# Mutations in a minibinder designed against a response regulatory domain

The target was a response regulatory domain-containing protein from Bacteriovoracales.

Target sequence: MSDKQFHIVVVDDEQAIEMLFKAFFDAEISSQEMKISYVSLASKCLDILDSGESVQLILSDINMPEMNGFEFLDIMKEKYPAIPVFMISAYGSKDYIDKATDKGAKGFFVKPFDFDEIKTKVEEIAQK

Starting binder: SRRQKALGMFLLIYLIAKSLAKRADDKEIRIRNIQRAEQYVESLKKLGLSEEAKEVERALERLKKKNDRRIYEELLEAAERYIDLLA

Backbone model:
Amino acid sequence: MSDKQFHIVVVDDEQAIEMLFKAFFDAEISSQEMKISYVSLASKCLDILDSGESVQLILSDINMPEMNGFEFLDIMKEKYPAIPVFMISAYGSKDYIDKATDKGAKGFFVKPFDFDEIKTKVEEIAQK
Amino acid sequence: SRRQKALGMFLLIYLIAKSLAKRADDKEIRIRNIQRAEQYVESLKKLGLSEEAKEVERALERLKKKNDRRIYEELLEAAERYIDLLA
């Protein structure tokens, strides 16, 4: 078990997403291996990072009010390049995935979610 | 746990119902969401929740025949009930 708590920030304007992620990562949260923060706006994720809080992974929807996921990726690449950002979208065309990758996304999940896939990728990152 | 996995499956179905209700006319999104919901039904059956999954399964079969807003609402209501029971 890592000495450091693995902190994931989930950025999505759908509030049910918080309960969903907490349900699927229940064991890891209960064991204090993991912390999940949920915010409804990319700007609130940036507030968490600007406060100096340690974050190991960001999962962000693309279609968000105020600041969309591609705009968010540009800021993350400039200000917080060490934090991996995975994009979430209802659309999974190769061109769309390539755009996210070109903007610095480290991964991409297509809705509706496959939580076996998400857990596998999170475990890969946590092992570093 | 089995309870938390079931909760997650109904939350996924809930999110699908909301997506379908908002974007009824996008055929590609509708087909993908129906197919994924069918996978969640199978997961619920594997968790021993076959009776609970039947309500969702019947709605999905009807939705494959007809793109009808009332069916999305039925899915949403069913998912909400099971979320409330499991939360």
């Amino acid at each position: 078990m890592s000495d450091k708590q693995f902190h994931i920030v989930v950025v999505d304007d759908e509030q049910a997403i918080e309960m969903l992620f907490k349900a699927f990562f229940d064991a890891e949260i209960s064991s204090q291996e993991m912390k999940i923060s949920y915010v409804s706006l990319a700007s609130k994720c940036l507030d968490i990072l600007d406060s100096g809080e340690s974050v190991q992974l960001i999962l962000s929807d693309i279609n968000m009010p105020e600041m969309n996921g591609f705009e968010f990726l540009d800021i993350m690449k400039e200000k917080y390049p060490a934090i991996p950002v995975f994009m979430i979208s209802a659309y999974g065309s190769k061109d769309y995935i390539d755009k996210a990758t070109d903007k610095g996304a480290k991964g991409f999940f297509v809705k509706p979610f496959d939580f076996d896939e998400i857990k596998t990728k999170v475990e890969e990152i946590a092992q570093k | 746990s089995r309870r938390q996995k079931a909760l997650g499956m109904f939350l996924l179905i809930y999110l699908i119902a909301k997506s379908l209700a908002k974007r009824a006319d996008d055929k590609e999104i509708r087909i993908r969401n129906i197919q994924r919901a069918e996978q969640y039904v199978e997961s619920l059956k594997k968790l021993g929740l076959s009776e609970e999954a039947k309500e969702v399964e019947r709605a999905l079969e009807r939705l494959k025949k007809k793109n009808d807003r009332r069916i999305y609402e039925e899915l949403l209501e069913a998912a909400e009930r099971y979320i409330d029971l499991l939360a």

All structures and outcomes here reflect a prediction model's assessment of the interface, not laboratory measurement.

## The binder's loop and polar contacts

Step 1 introduced A24P into a binder loop, where the alanine had no consistent contact with the target. Predicted affinity rose, and this variant became the template, the design on which further mutations were made. The proline also stayed clear of the target, so it may have helped indirectly by stiffening the loop.

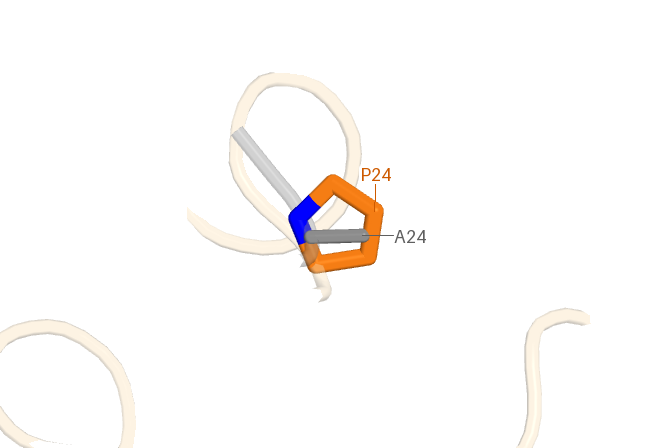
A24P, with the old side chain in gray and the new one in orange; target residues, blue in close-ups, are too distant to appear here. The close-ups each come from a single predicted structure, whose polar contacts are dashed; some don't hold up in repeat predictions, and the text doesn't count them.

Step 2 made Q4R in helix 1, where the glutamine rested against target D26. Predicted affinity fell, and Q4 was kept. The arginine retained that contact and added a salt bridge to the aspartate, so the contacts did not explain the loss.

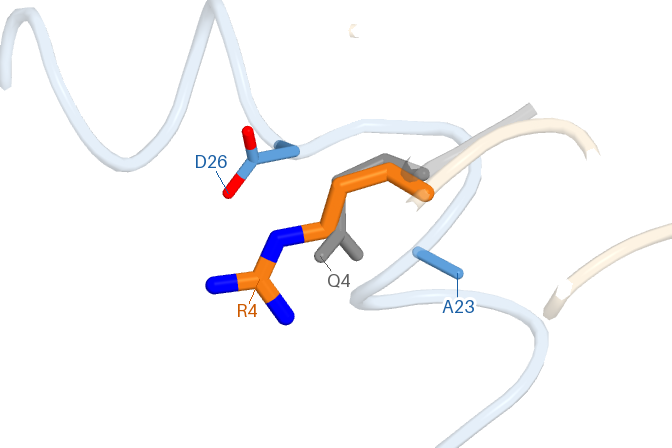
Q4R beside target A23 and D26.

Step 3 made R32M in helix 2, replacing an arginine that hydrogen-bonded to the backbone of target A90 and K111. The result was a large predicted loss, and the mutation was dropped. Methionine found no lasting contact, probably because it cannot donate the side-chain hydrogen bonds that exposed backbone carbonyls accept.

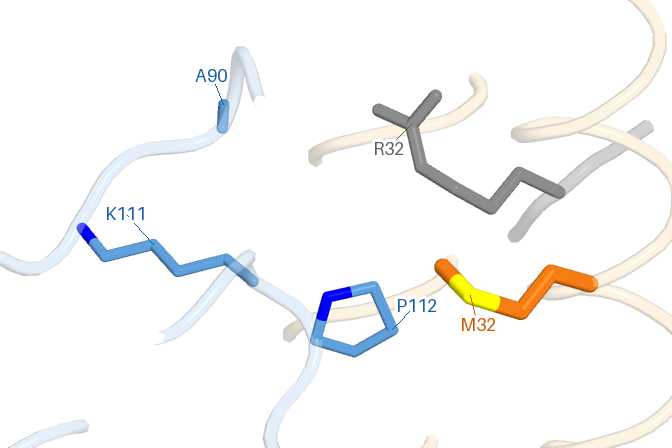
R32M with target A90, K111 and P112.

## Helix 1 and the target's hydrophobic patch

Step 4 tested L12I/Y14R. Binder L12 lay against target L20 and F24, and binder Y14 against target A16. The variant was far less likely to bind, by the model, and was set aside. It could not be placed reliably on the target. A reshaped side chain at 12 or the exchange of a ring for a charge at 14 may have disrupted packing, but the two effects were not separated.

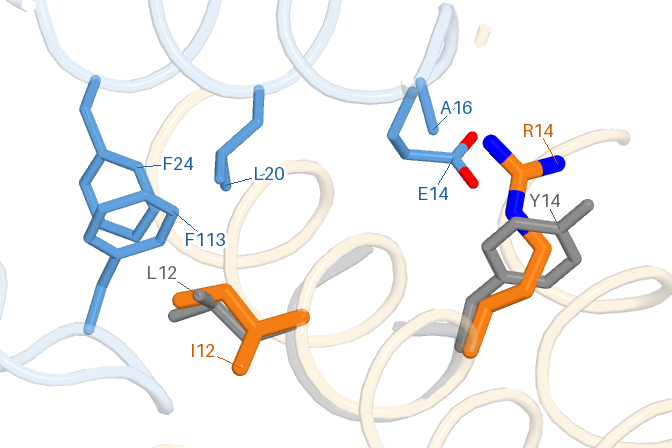
L12I/Y14R overlaid on the template's pose, with target E14, A16, L20, F24 and F113.

In step 5, L12K changed only the leucine touching target L20 and F24. Predicted affinity fell sharply, so L12 stayed. The binding arrangement became uncertain, plausibly because burying a charged amine among nonpolar side chains is costly.

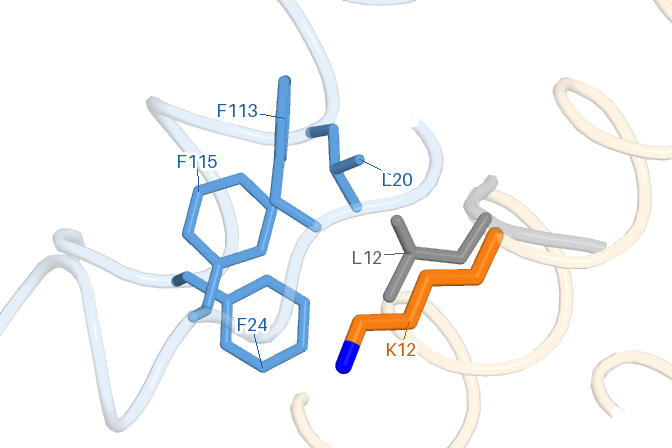
L12K with target L20, F24, F113 and F115.

Step 6, L7M, replaced the leucine that met target M19 and A23. This mutation was expected to hurt badly and was not kept. No well-defined complex emerged. Methionine is also hydrophobic, which suggested that leucine's shorter, branched shape mattered here.

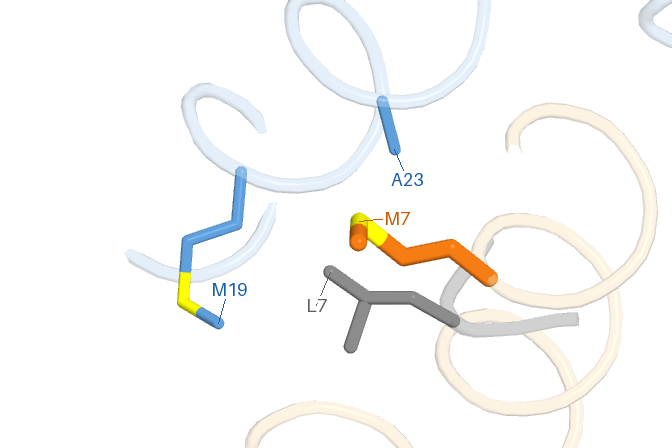
L7M facing target M19 and A23.

Step 7 applied L11F to the leucine seated against target M19 and L20. Predicted affinity was much lower, leaving the template unchanged. The model could not settle on a placement, perhaps because the rigid ring was too bulky to fit between the helices.

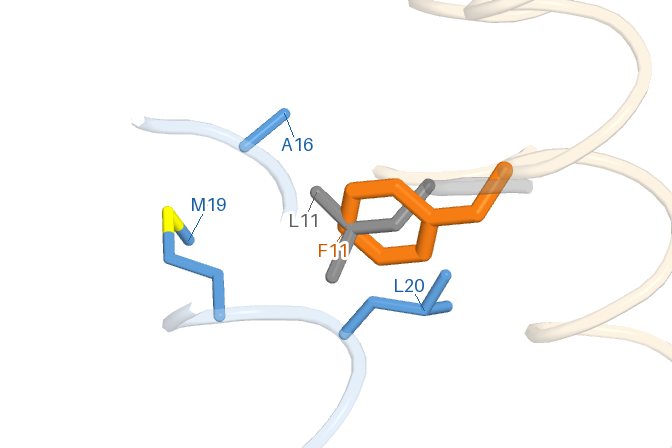
L11F near target A16, M19 and L20.

Step 8 altered both helices with K18G/R32I. Binder K18 had formed a salt bridge with target E14, while R32 bonded to the backbone of target A90 and K111. A large predicted loss followed, and both mutations were discarded. The complex was too uncertain for contacts to be read. Given step 3, losing R32 could have sufficed, although glycine also removed a charge and may have loosened helix 1.

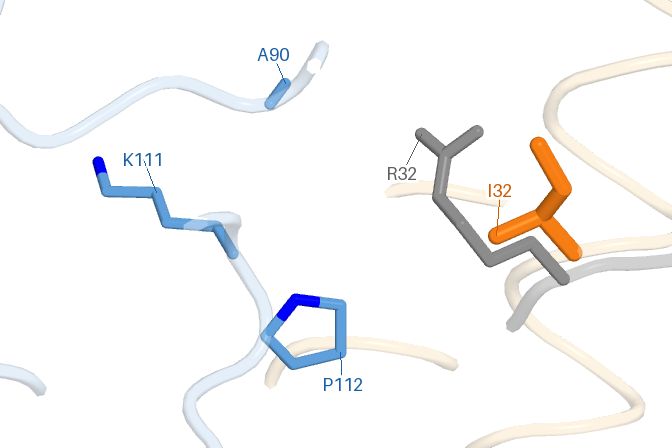
R32I, from the K18G/R32I pair, with target A90, K111 and P112.

Step 9 made G8N at a glycine that only grazed target L20, A23 and F24. By the model, the variant was much less likely to bind, and G8 remained. No dependable bound structure was obtained. Glycine probably let helix 1 approach closely, leaving little room for a side chain, especially a polar one.

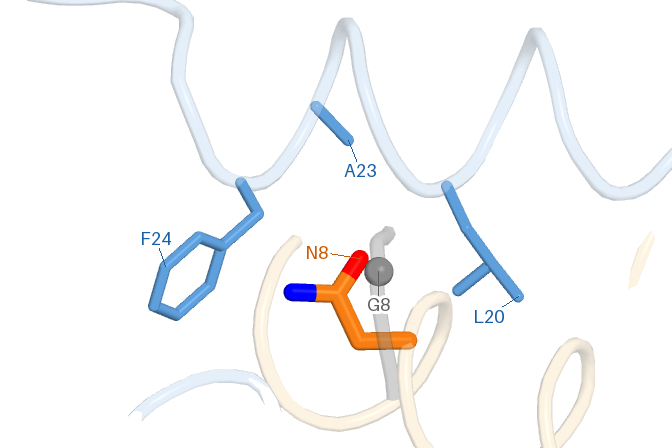
G8N opposite target L20, A23 and F24.

Step 10, L11I, returned to the leucine contacting target M19 and L20. Predicted affinity was higher, and the template became A24P/L11I. Isoleucine kept both partners, while binder R36 in helix 2 gained a salt bridge with target D114. Unlike phenylalanine, isoleucine preserved leucine's size, and its different branching may have seated the binder more favorably.

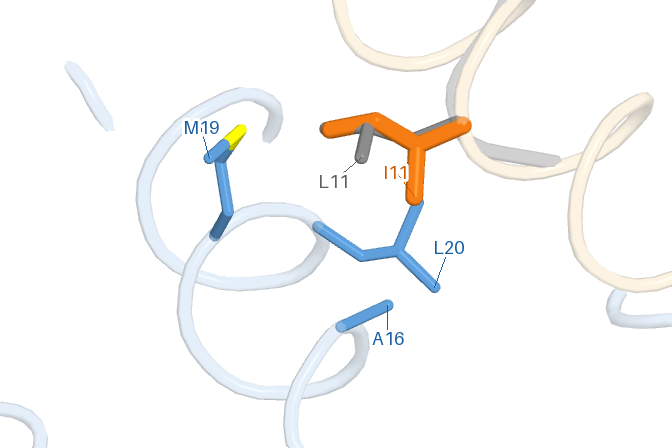
L11I with target A16, M19 and L20.

## Around target F24

Step 11 tested M9L/A37G. Binder M9 leaned on target F24, whereas A37 in helix 2 had no regular partner on the target. The pair produced a predicted gain, and both mutations joined the template. L9 still met F24, and G37 made no persistent contact. The less flexible leucine may have been easier to order against the ring, but neither mutation could be credited alone.

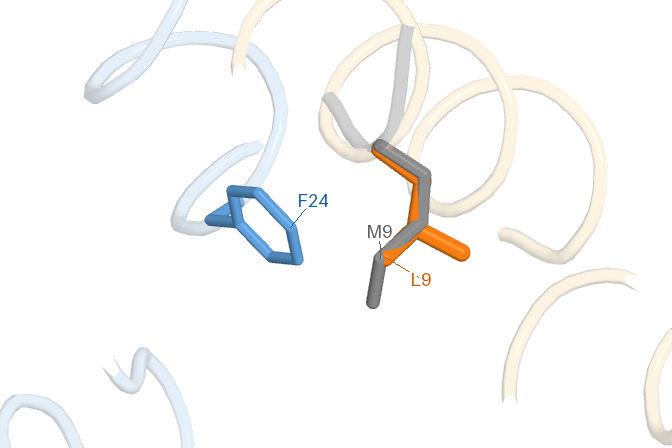
M9L, from the M9L/A37G pair, beside target F24.

Step 12 introduced K5F/Y40M. Binder K5 only brushed target F24, and Y40 hydrogen-bonded to the backbone of target F113. Predicted affinity was essentially unchanged, and the template was retained. F5 now packed against F24, and the binder's own D26 and E28 reached target Y91. However, M40 held no stable contact, binder L9 left F24, and binder L12 lost target F113 and F115. These gains and losses may have canceled.

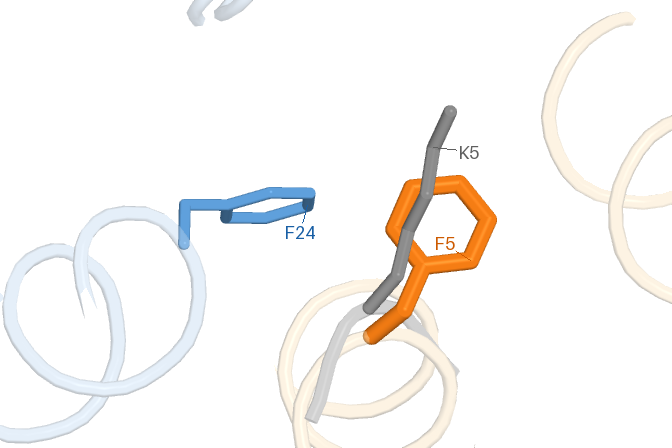
K5F, from the K5F/Y40M pair, beside target F24.

In step 13, L9H replaced the leucine lying on target F24. The variant was about as likely to bind, by the model, and L9 stayed. Histidine maintained the contact, although binder L12 lost touch with target F115. Position 9 appeared to tolerate some polarity, perhaps because a small ring could still lie against F24.

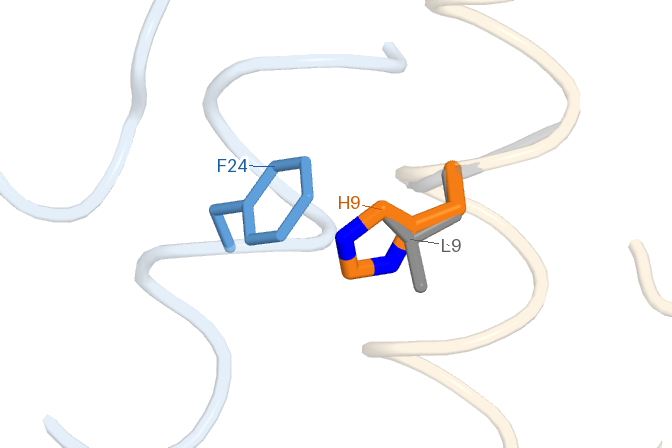
L9H next to target F24.

Step 14 made L9F/I11M, changing the leucine on target F24 and the isoleucine on target M19 and L20. The pair was expected to hurt and was not adopted. Both positions kept their partners, M11 also reached target A16, and binder Y40 gained contact with target P112, but binder R36 no longer packed against target D114. The bulkier ring or longer chain may have shifted the binder unfavorably; their separate contributions were unknown.

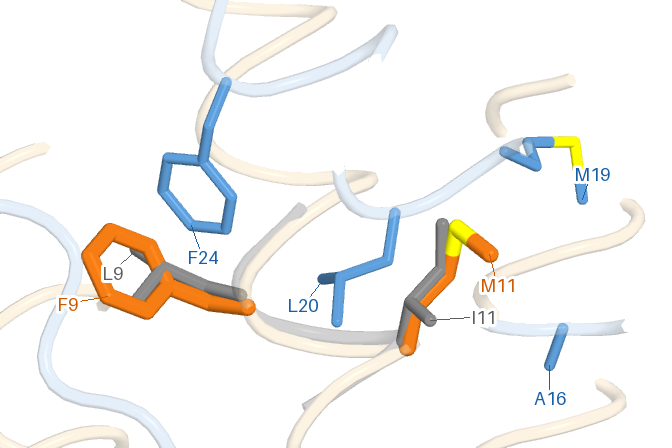
L9F/I11M with target A16, M19, L20 and F24.

## Around target E14

Step 15, K18A, shortened the lysine that formed a salt bridge with target E14. Predicted affinity was lower, so K18 was preserved. Alanine made no sustained contact, binder L12 lost target F115, and binder R32 lost target V110. The charge pair likely helped position this end of helix 1, consistent with step 8.

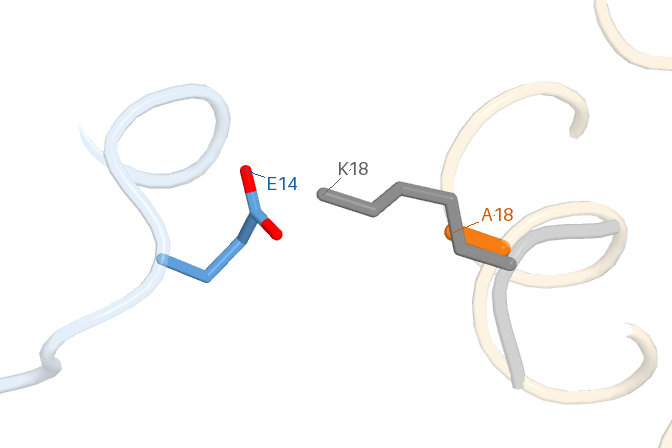
K18A opposite target E14.

Step 16 tested L15V/R23Q. Binder L15 rested against target E14, and R23 in the binder's loop hydrogen-bonded to target Y91. Predicted affinity fell steeply, and the template stood. The variant had no trustworthy placement. Both replacements were shorter and may have failed to reach their partners, but either could have driven the loss.

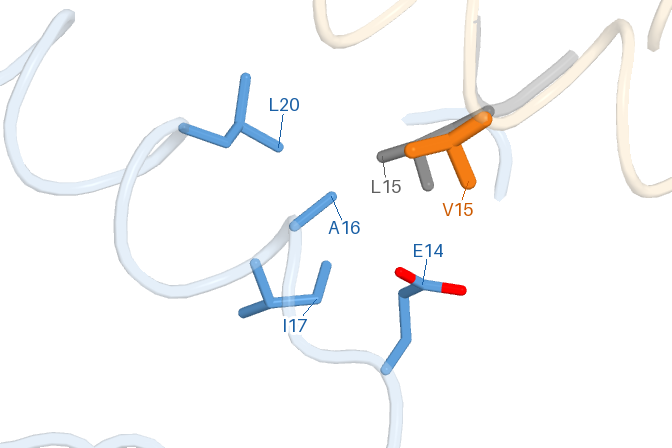
L15V in the double mutant, overlaid on the template's pose, with target E14, A16, I17 and L20.

## The interface as a whole

The best design carried M9L/L11I/A24P/A37G. Its predicted affinity was far higher than that of the starting binder, and its interface was modelled with confidence.

Final binder: SRRQKALGLFILIYLIAKSLAKRPDDKEIRIRNIQRGEQYVESLKKLGLSEEAKEVERALERLKKKNDRRIYEELLEAAERYIDLLA

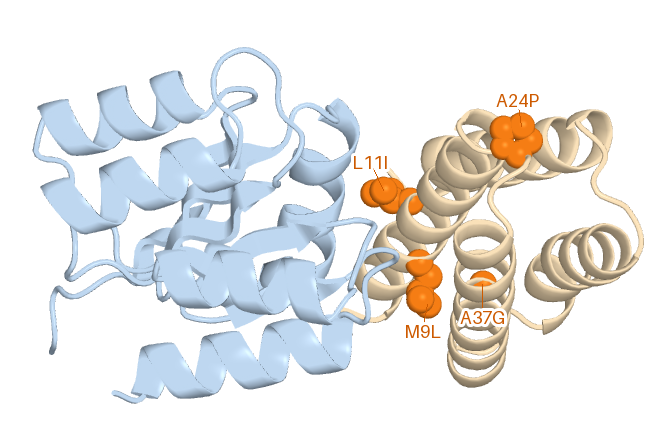
The final complex, with the target in pale blue, the binder in pale orange and the side chains that differ from the start as orange spheres.

The predictions favored a closely fitted, nonpolar face on helix 1: L7 against target M19 and A23, I11 against M19 and L20, and L12 against L20, F24, F113 and F115, with glycine at 8. Binder position 9, on target F24, accepted leucine or histidine about equally. Binder Y14 and L15 extended the packing to target A16 and E14, though neither was tested alone.

Around this face, the predictions favored long, basic side chains: K18 paired with target E14, and R32 hydrogen-bonded to the backbone of target A90 and K111. The final model also linked binder R36 to target P112 and D114, R23 to target Y91, and Y40 to the backbone of target F113, but their individual value was not isolated. Away from the contacts, proline was preferred at binder position 24.

The predictions argued against asparagine at binder position 8, a charge at 12, an aromatic ring at 11, methionine at 7, arginine at 4, and removal of K18 or R32. They favored preserving the snug fit and its polar anchors over simply adding contacts.